# Substitutions in a minibinder against the colicin E1 immunity protein

The starting design was a helical minibinder of 94 residues, modelled with its third helix lying across the helices of its target, the colicin E1 immunity protein of Escherichia coli.

Target sequence: MSLRYYIKNILFGLYCTLIYIYLITKNSEGYYFLVSDKMLYAIVISTILCPYSKYAIEYIAFNFIKKDFFERRKNLNNAPVAKLNLFMLYNLLCLVLAIPFGLLGLFISIKNN

Starting binder sequence: PPEEEEKEAEKMLKMNKKIIRKLAKKIDKKIDKKMKKNPNDEEVQKEMKRIRRIVKDIVEIAEEIVAHPSPAYIVHITALIALLIFALLYLKLQ

Predicted complex (target, then binder):
Amino acid sequence: MSLRYYIKNILFGLYCTLIYIYLITKNSEGYYFLVSDKMLYAIVISTILCPYSKYAIEYIAFNFIKKDFFERRKNLNNAPVAKLNLFMLYNLLCLVLAIPFGLLGLFISIKNN
Amino acid sequence: PPEEEEKEAEKMLKMNKKIIRKLAKKIDKKIDKKMKKNPNDEEVQKEMKRIRRIVKDIVEIAEEIVAHPSPAYIVHITALIALLIFALLYLKLQ
Repeated sequence: MSLRYYIKNILFGLYCTLIYIYLITKNSEGYYFLVSDKMLYAIVISTILCPYSKYAIEYIAFNFIKKDFFERRKNLNNAPVAKLNLFMLYNLLCLVLAIPFGLLGLFISIKNN
Repeated sequence: PPEEEEKEAEKMLKMNKKIIRKLAKKIDKKIDKKMKKNPNDEEVQKEMKRIRRIVKDIVEIAEEIVAHPSPAYIVHITALIALLIFALLYLKLQ
């Protein structure tokens, strides 16, 4: 897993983290609640693991769905709105499922290192 | 065709707003249950009120995005949906 792959795939999680920090800062009496907010820790950990969750999902897909999936990707190249929606849905799923799949992807990355 | 792309984007924006409202309703129900089960726990009451306020702000931001669409609306809406899902999962795992 390369550093460039990691940086590209952490951006959505960082965006979500920044929005959440804005929301808790707006509704709190300042910086002190950032350290004690349990949801912030969950979002940050999920953001850190998100590139590993994408790695795990793609690793599994290469092993099981390779041939049929290529045909479906060709059909989406001519539908830019649908392609964007699927890309955002993929990012959403990878971030939400980042803890279980991110730990799996981290294990795969270490083993293949 | 630009007109068809605009209509499809408008349809997707309305669907995303509906998803956000559904998630917010589910979160409100879990907040109410948690507050009812722990009426004398000041920490639980504080935490649930804080989460409710955050969810309310997310819904308000989503309403503004639908009213005044920007070029990056899909990224904004998807991020708001992600935050609501994190809140719902956090409440389920308690």

Binder helix 3 made a largely hydrophobic interface. At one end, I74 met target L84 and M88. In the middle, binder A79 faced target F12 and Y15, and binder L83 faced target C16, I19 and Y20. At the other end, binder F86 reached target I43, S46 and L95. From helix 2, I54 and I58 touched target L23 and D57 hydrogen-bonded to target N27, while helix 1 placed E8 against target V81.

All structures and outcomes here reflect a prediction model's view of the interface, not laboratory results. Each variant was compared with its parent, the best design up to that point, and every substitution was in the binder.

## 1. N40D

N40 sat in a binder loop, with no lasting contact with the target. Computed binding was essentially unaltered by N40D, and the parent was kept. The aspartate found no partner either, so the added charge probably lay too far from the interface to matter.

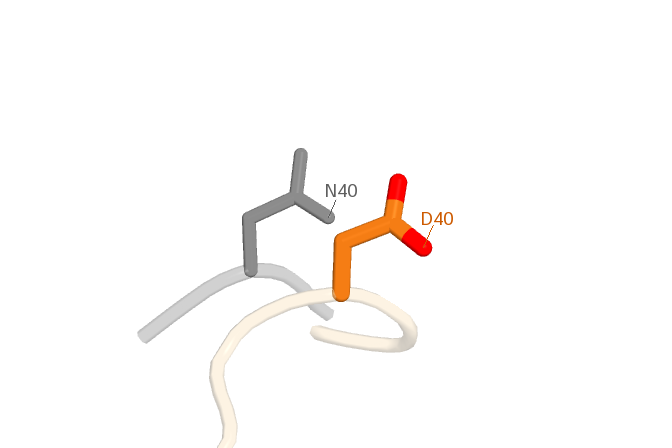
N40D, with the old side chain gray and the new one orange; target residues, blue in close-ups, are too distant to appear here. Here and below, any dashes link polar atoms that lie close in one sampled model; only those that persist from model to model count as bonds in the text.

## 2. E8Y, H76M, T78Q and A79I

E8 on helix 1 touched target V81. On helix 3, H76 hydrogen-bonded to target Y15, T78 met target F12 and M88, and A79 met target F12 and Y15. The set was evaluated for its effect on binding, and the predicted call was neutral, so it was not adopted.

M76 gave up the hydrogen bond and rested against target I19, while Q78 formed one to target N85. Y8 added target A82, and I79 added target C16 and I19. Gains and losses may have cancelled, so the result did not show that each substitution was harmless alone.

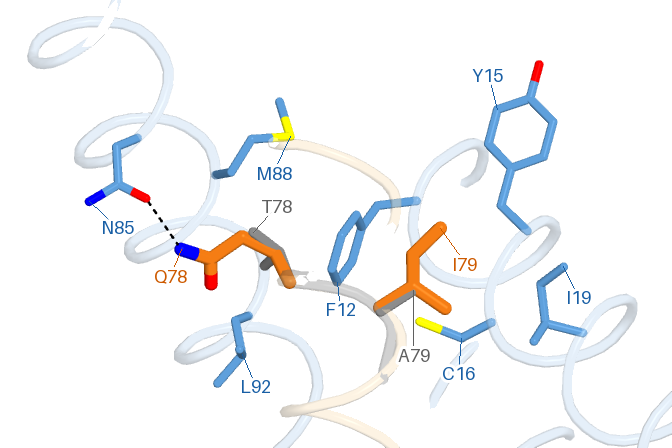
A79I and T78Q, with target F12, Y15, C16, I19, N85 and M88.

## 3. I54R, I58W and I74V

On helix 2, I54 contacted target Y20 and L23, and I58 also contacted that leucine. On helix 3, I74 met target L84 and M88. The predicted binding verdict was steady, and the parent stayed.

R54 formed salt bridges with target E29 and D37 and a hydrogen bond to target Y20. W58 spread over target Y20, L23 and M39, while V74 kept only target M88. The hydrogen bond from binder D57 to target N27 disappeared. Such losses, and the cost of stripping water from charged groups, may have offset the new polar contacts.

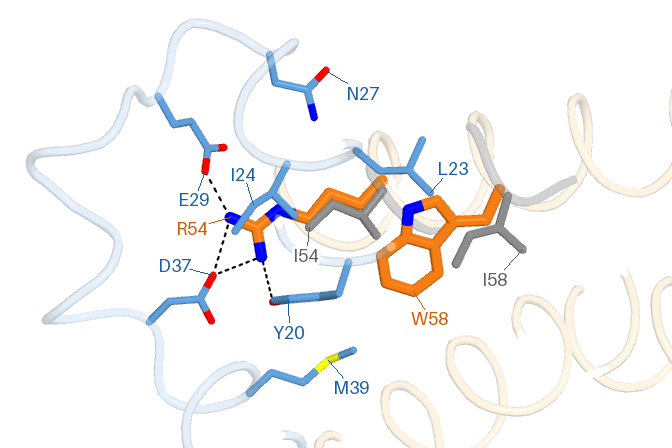
I54R and I58W, with target Y20, L23, E29, D37 and M39.

## 4. I74Q, F86V and Y90L

Along helix 3, I74 touched target L84 and M88, F86 touched target I43, S46 and L95, and Y90 touched target K38 and M39. Weaker binding was computed for this variant, and it was dropped.

Q74 retained only target L84, V86 exchanged the ring's partners for target M39, and L90 met target M39 and A42. Reduced hydrophobic coverage at both ends of the helix was a plausible cause, although this variant could not apportion the loss.

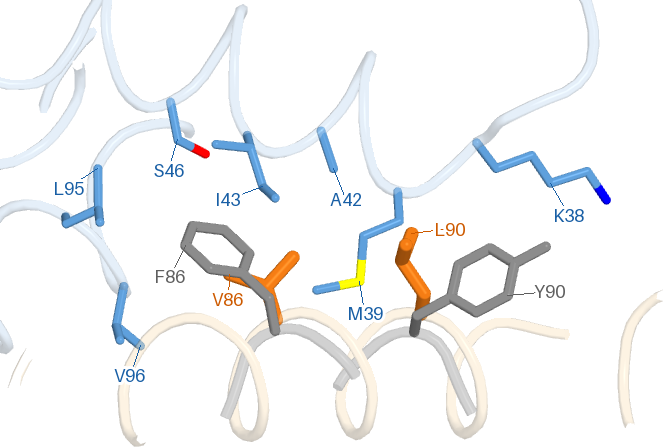
F86V and Y90L, with target K38, M39, A42, I43, S46 and L95.

## 5. I74Y, T78N, A79L and F86V

I74, T78 and A79 together covered target F12, Y15, L84 and M88, and farther along helix 3, F86 met target I43, S46 and L95. The predicted effect on binding was strongly unfavorable, and the parent was retained.

The variant could not be placed reliably on the target, so no new contacts could be read. Changing size, shape or polarity at several points on one face may have spoiled the fit.

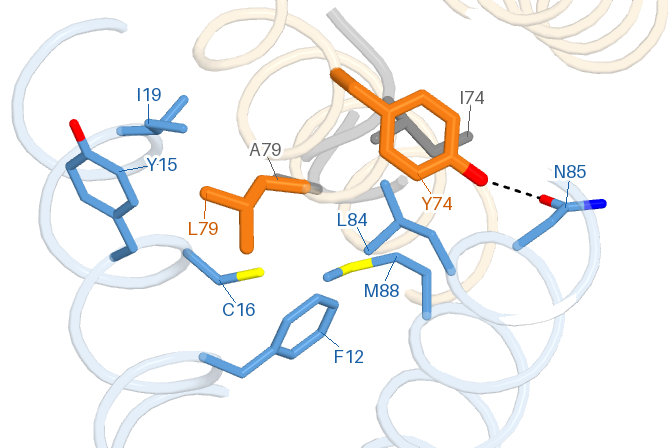
A79L and I74Y, with target F12, Y15, C16, I19, L84, N85 and M88.

## 6. R50N

R50, on helix 2, only grazed target F33. The modelled verdict for R50N was steady binding, and it was not carried forward. The asparagine had no persistent target contact, suggesting that the arginine had contributed little.

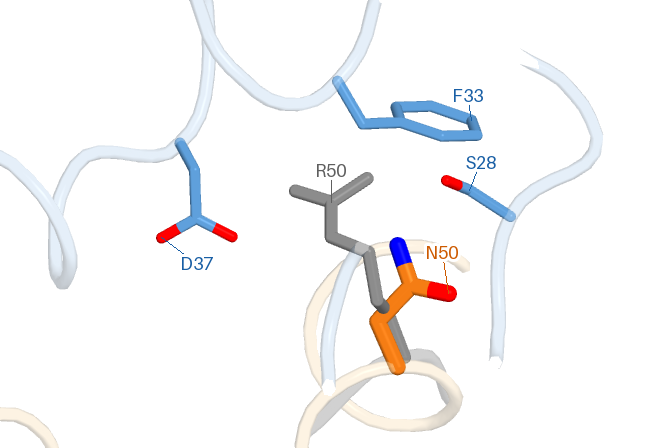
R50N, with target S28, F33 and D37.

## 7. E47Q, I74Y and F86Q

E47 on helix 2 had no regular target partner. I74 lay against target L84 and M88, and F86 against target I43, S46 and L95. Computed binding was about the same, leaving the parent in place.

Q47 remained free of contacts. Y74 kept both of the isoleucine's partners and hydrogen-bonded to target N85, whereas Q86 only skimmed the patch the ring had covered. A gain at 74 may have balanced a loss at 86, or glutamine may have been long enough to stand in passably.

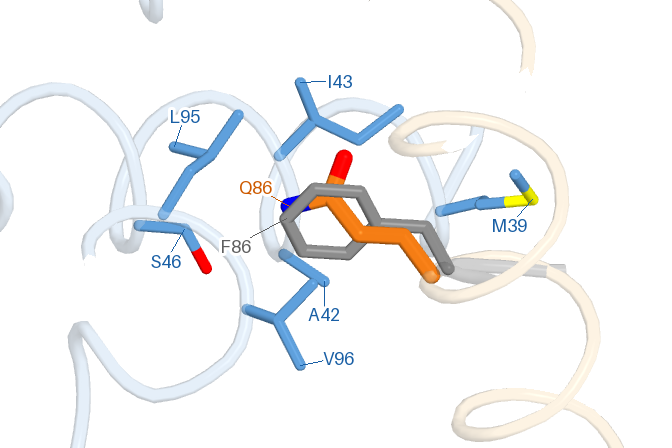
F86Q, with target M39, I43, S46 and L95.

## 8. F86V

This time F86, which spanned target I43, S46 and L95, was replaced alone. The predicted call on binding was unfavorable, and the substitution was discarded.

Of those partners, valine kept only target I43. It is short and branches next to the backbone, so it probably lacked the reach for this patch and suited the helix less well. F86V may therefore have contributed to the losses in variants 4 and 5.

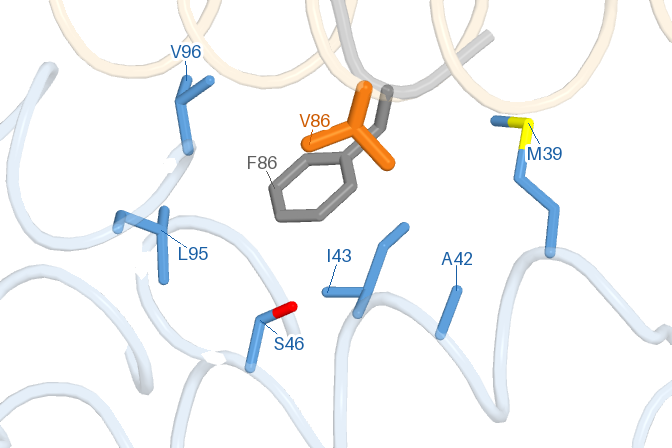
F86V, with target M39, I43, S46, L95 and V96.

## 9. I74D

I74, near the start of helix 3, leaned on target L84 and M88. Predicted binding worsened with I74D, and the parent stood. The aspartate made only glancing contact with target L84 and N85. A charged group is costly to hold beside nonpolar side chains without a countercharge, which likely explained the loss.

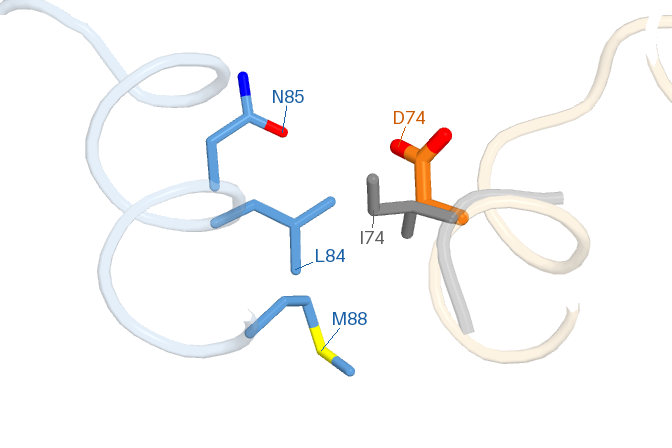
I74D, with target L84, N85 and M88.

## 10. E8Q

E8 linked helix 1 to target V81. Essentially unchanged binding was computed for E8Q, and the glutamate was kept. The glutamine just brushed the same valine, implying that neither the charge nor that contact mattered much in this parent.

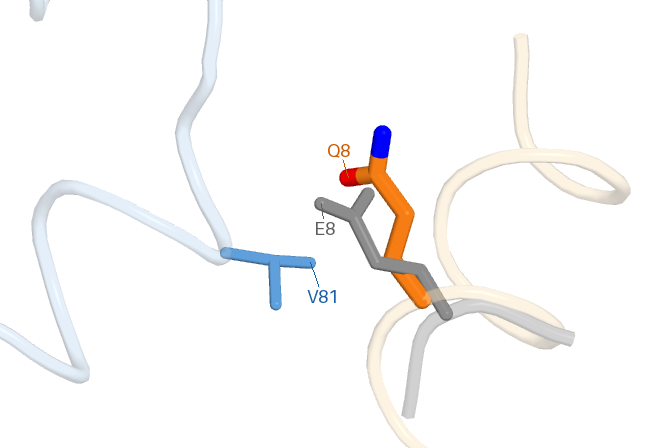
E8Q, with target V81.

## 11. I54F, A79Y and A87L

I54 on helix 2 met target Y20 and L23. On helix 3, A79 faced target F12 and Y15, and A87 faced target M39. The three enlargements were evaluated together, and the prediction for binding was unfavorable, so none was kept.

F54 added target I24, Y79 added target C16 and I19, and L87 stayed on target M39. However, binder I58 lost target L23 and binder V75 lost target Y15. The extra bulk may have propped neighboring residues away from the target, though no single substitution could be blamed.

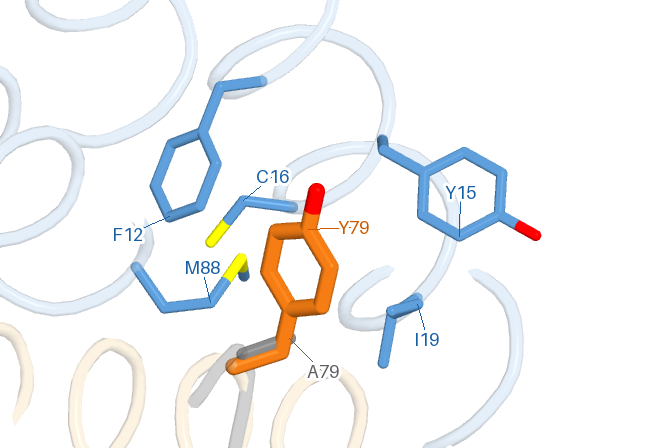
A79Y, with target F12, Y15, C16, I19 and M88.

## 12. F86L, Y90F and L93F

Toward the end of helix 3, F86 contacted target I43, S46 and L95, Y90 contacted target K38 and M39, and L93 had no stable partner. The predicted verdict was improved binding, and this variant became the parent.

L86 settled against target L95 and V96, F90 kept the tyrosine's partners, and F93 remained off the interface. Binder T78 also gained target L92. Leucine favors helices and reaches farther than valine, and removing the hydroxyl at 90 may have suited the nonpolar contact there. None of the three was tested alone, so the credit stayed with the set.

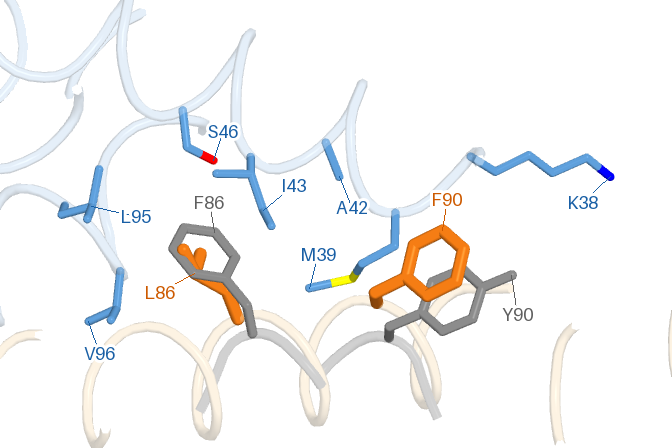
F86L and Y90F, with target K38, M39, I43, S46, L95 and V96.

## 13. I74T

In the new parent, I74 still touched target L84 and M88. Tighter binding was computed for I74T, and it was carried forward.

Threonine kept only target L84, but elsewhere binder E8, M12 and H76 gained target V81, N85 and I19, respectively. A smaller side chain without aspartate's charge may have let helix 1 settle closer. The contacts at 74 alone did not explain the gain.

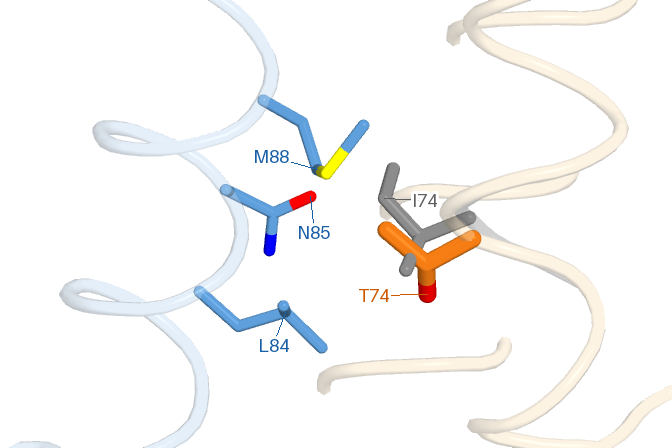
I74T, with target L84, N85 and M88.

## 14. I85N

I85, on helix 3, rested against target V96 in this parent. The predicted call for I85N was neutral, and the parent was unchanged. Asparagine preserved that contact, although binder L86 lost its own with the same valine. Position 85 apparently did not require a large hydrophobic side chain.

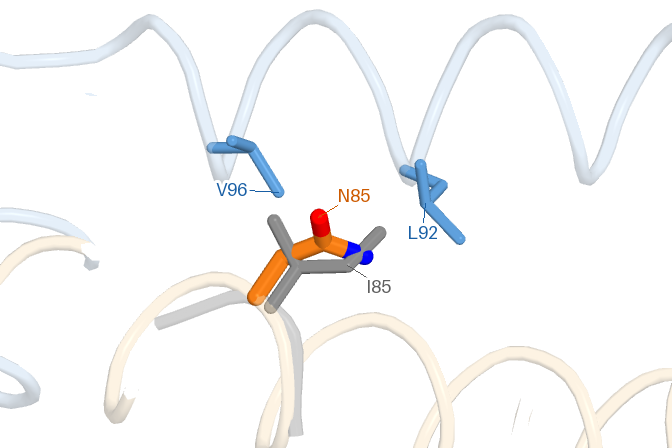
I85N, with target L92 and V96.

## 15. A79I

A79 sat in the middle of the helix 3 binding face, against target F12 and Y15. Modelled binding worsened sharply with A79I, and alanine was retained.

Isoleucine touched target F12, C16 and I19 but lost target Y15, as did binder V75. Binder E8 and M12 also lost target V81 and N85. The branched side chain probably wedged apart closely fitting helices. The same substitution had been tolerated in variant 2, where a different parent and accompanying changes may have accommodated it.

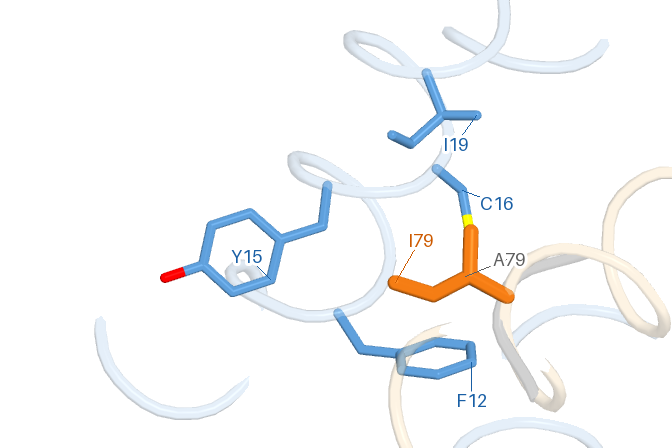
A79I, with target F12, Y15, C16 and I19.

## 16. E6A, V66A, T74I and I85A

E6 on helix 1 and V66 on helix 2 made no sustained target contact. On helix 3, T74 touched target L84 and I85 touched target V96. Computed binding was tighter, and the variant became the parent.

The restored I74 met target V81, L84 and N85, while A85 scarcely reached target V96. Binder E8 gained target A79 and a hydrogen bond to the backbone of target V81, and binder M12 gained target A82. The alanines may have stabilized or shifted the helices so that helix 1 engaged more fully. Since threonine had earlier beaten isoleucine at 74, the gain could not simply be assigned to the reversion.

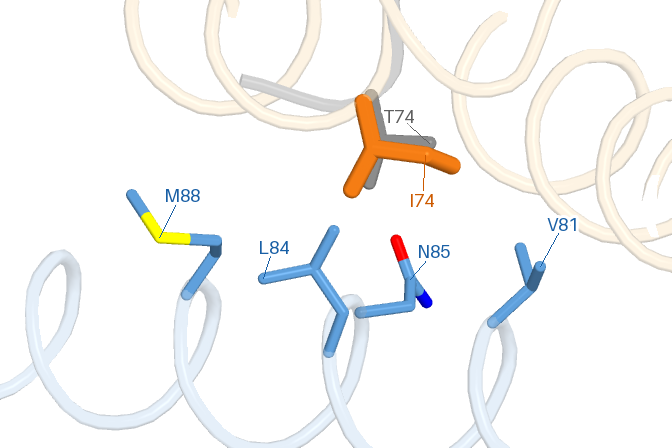
T74I, with target V81, L84, N85 and M88.

## 17. V75W, T78W, A82L and L83I

In the core of the helix 3 interface, V75 met target Y15 and M88, T78 met target M88, A82 met target F12 and L92, and L83 met target C16, I19 and Y20. The predicted call on binding was strongly unfavorable, and the variant was dropped.

Both tryptophans spread widely, with W75 adding target L11, F12 and L84 and W78 hydrogen-bonding to target N85. L82 left target F12 and picked up target C16 and L95, while I83 lost that cysteine. Binder E8 lost its hydrogen bond to target V81, and binder M12 and R53 lost target A82 and N27. Bulk in the center likely displaced the flanking helices, although the individual effects were not separated.

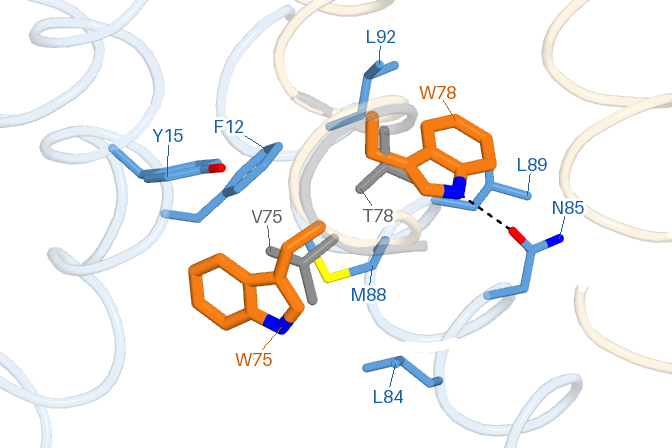
T78W and V75W, with target F12, Y15, L84, N85, M88, L89 and L92.

## The final design

Variant 16 was the best overall, with far better predicted binding than the start and a confidently modelled interface. It carried E6A, V66A, I85A, F86L, Y90F and L93F, with position 74 back at isoleucine.

Final binder sequence: PPEEEAKEAEKMLKMNKKIIRKLAKKIDKKIDKKMKKNPNDEEVQKEMKRIRRIVKDIVEIAEEIAAHPSPAYIVHITALIALLALALLFLKFQ

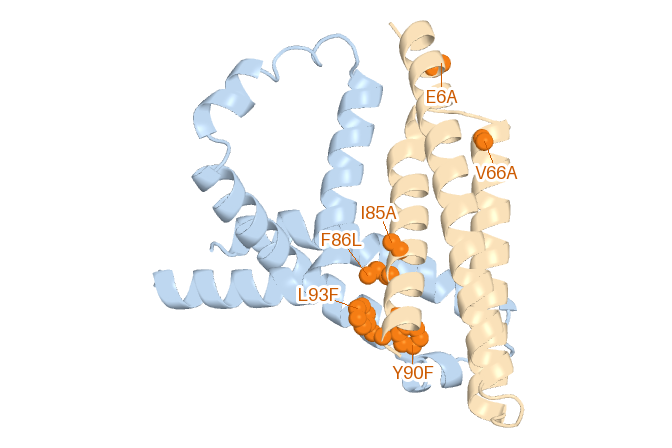
The final complex, with the target pale blue, the binder pale orange and side chains that differ from the start as orange spheres.

## What the target wants from a binder

The predictions favored a close-fitting, mostly hydrophobic helix 3. Its center kept small or moderate side chains, V75, T78, A79 and A82, against target F12, Y15, M88 and L92, with binder L83 covering target C16, I19 and Y20. At its far end, the favored combination included leucine at 86 against target L95 and phenylalanine at 90 against target K38 and M39. Binder position 74 did best with uncharged threonine or isoleucine, depending on context, while 85 tolerated smaller or polar residues.

The best model also engaged both flanking helices. Binder E8, M12 and N16 lay along target V81, A82 and N85, binder I54 and I58 covered target L23, and binder D57 hydrogen-bonded to target N27.

The predictions disfavored aspartate at 74, valine at 86 and, in most settings, added bulk at or around binder position 79. Extra contacts from larger or charged side chains brought no predicted benefit in the variants where they came at the expense of the surrounding fit.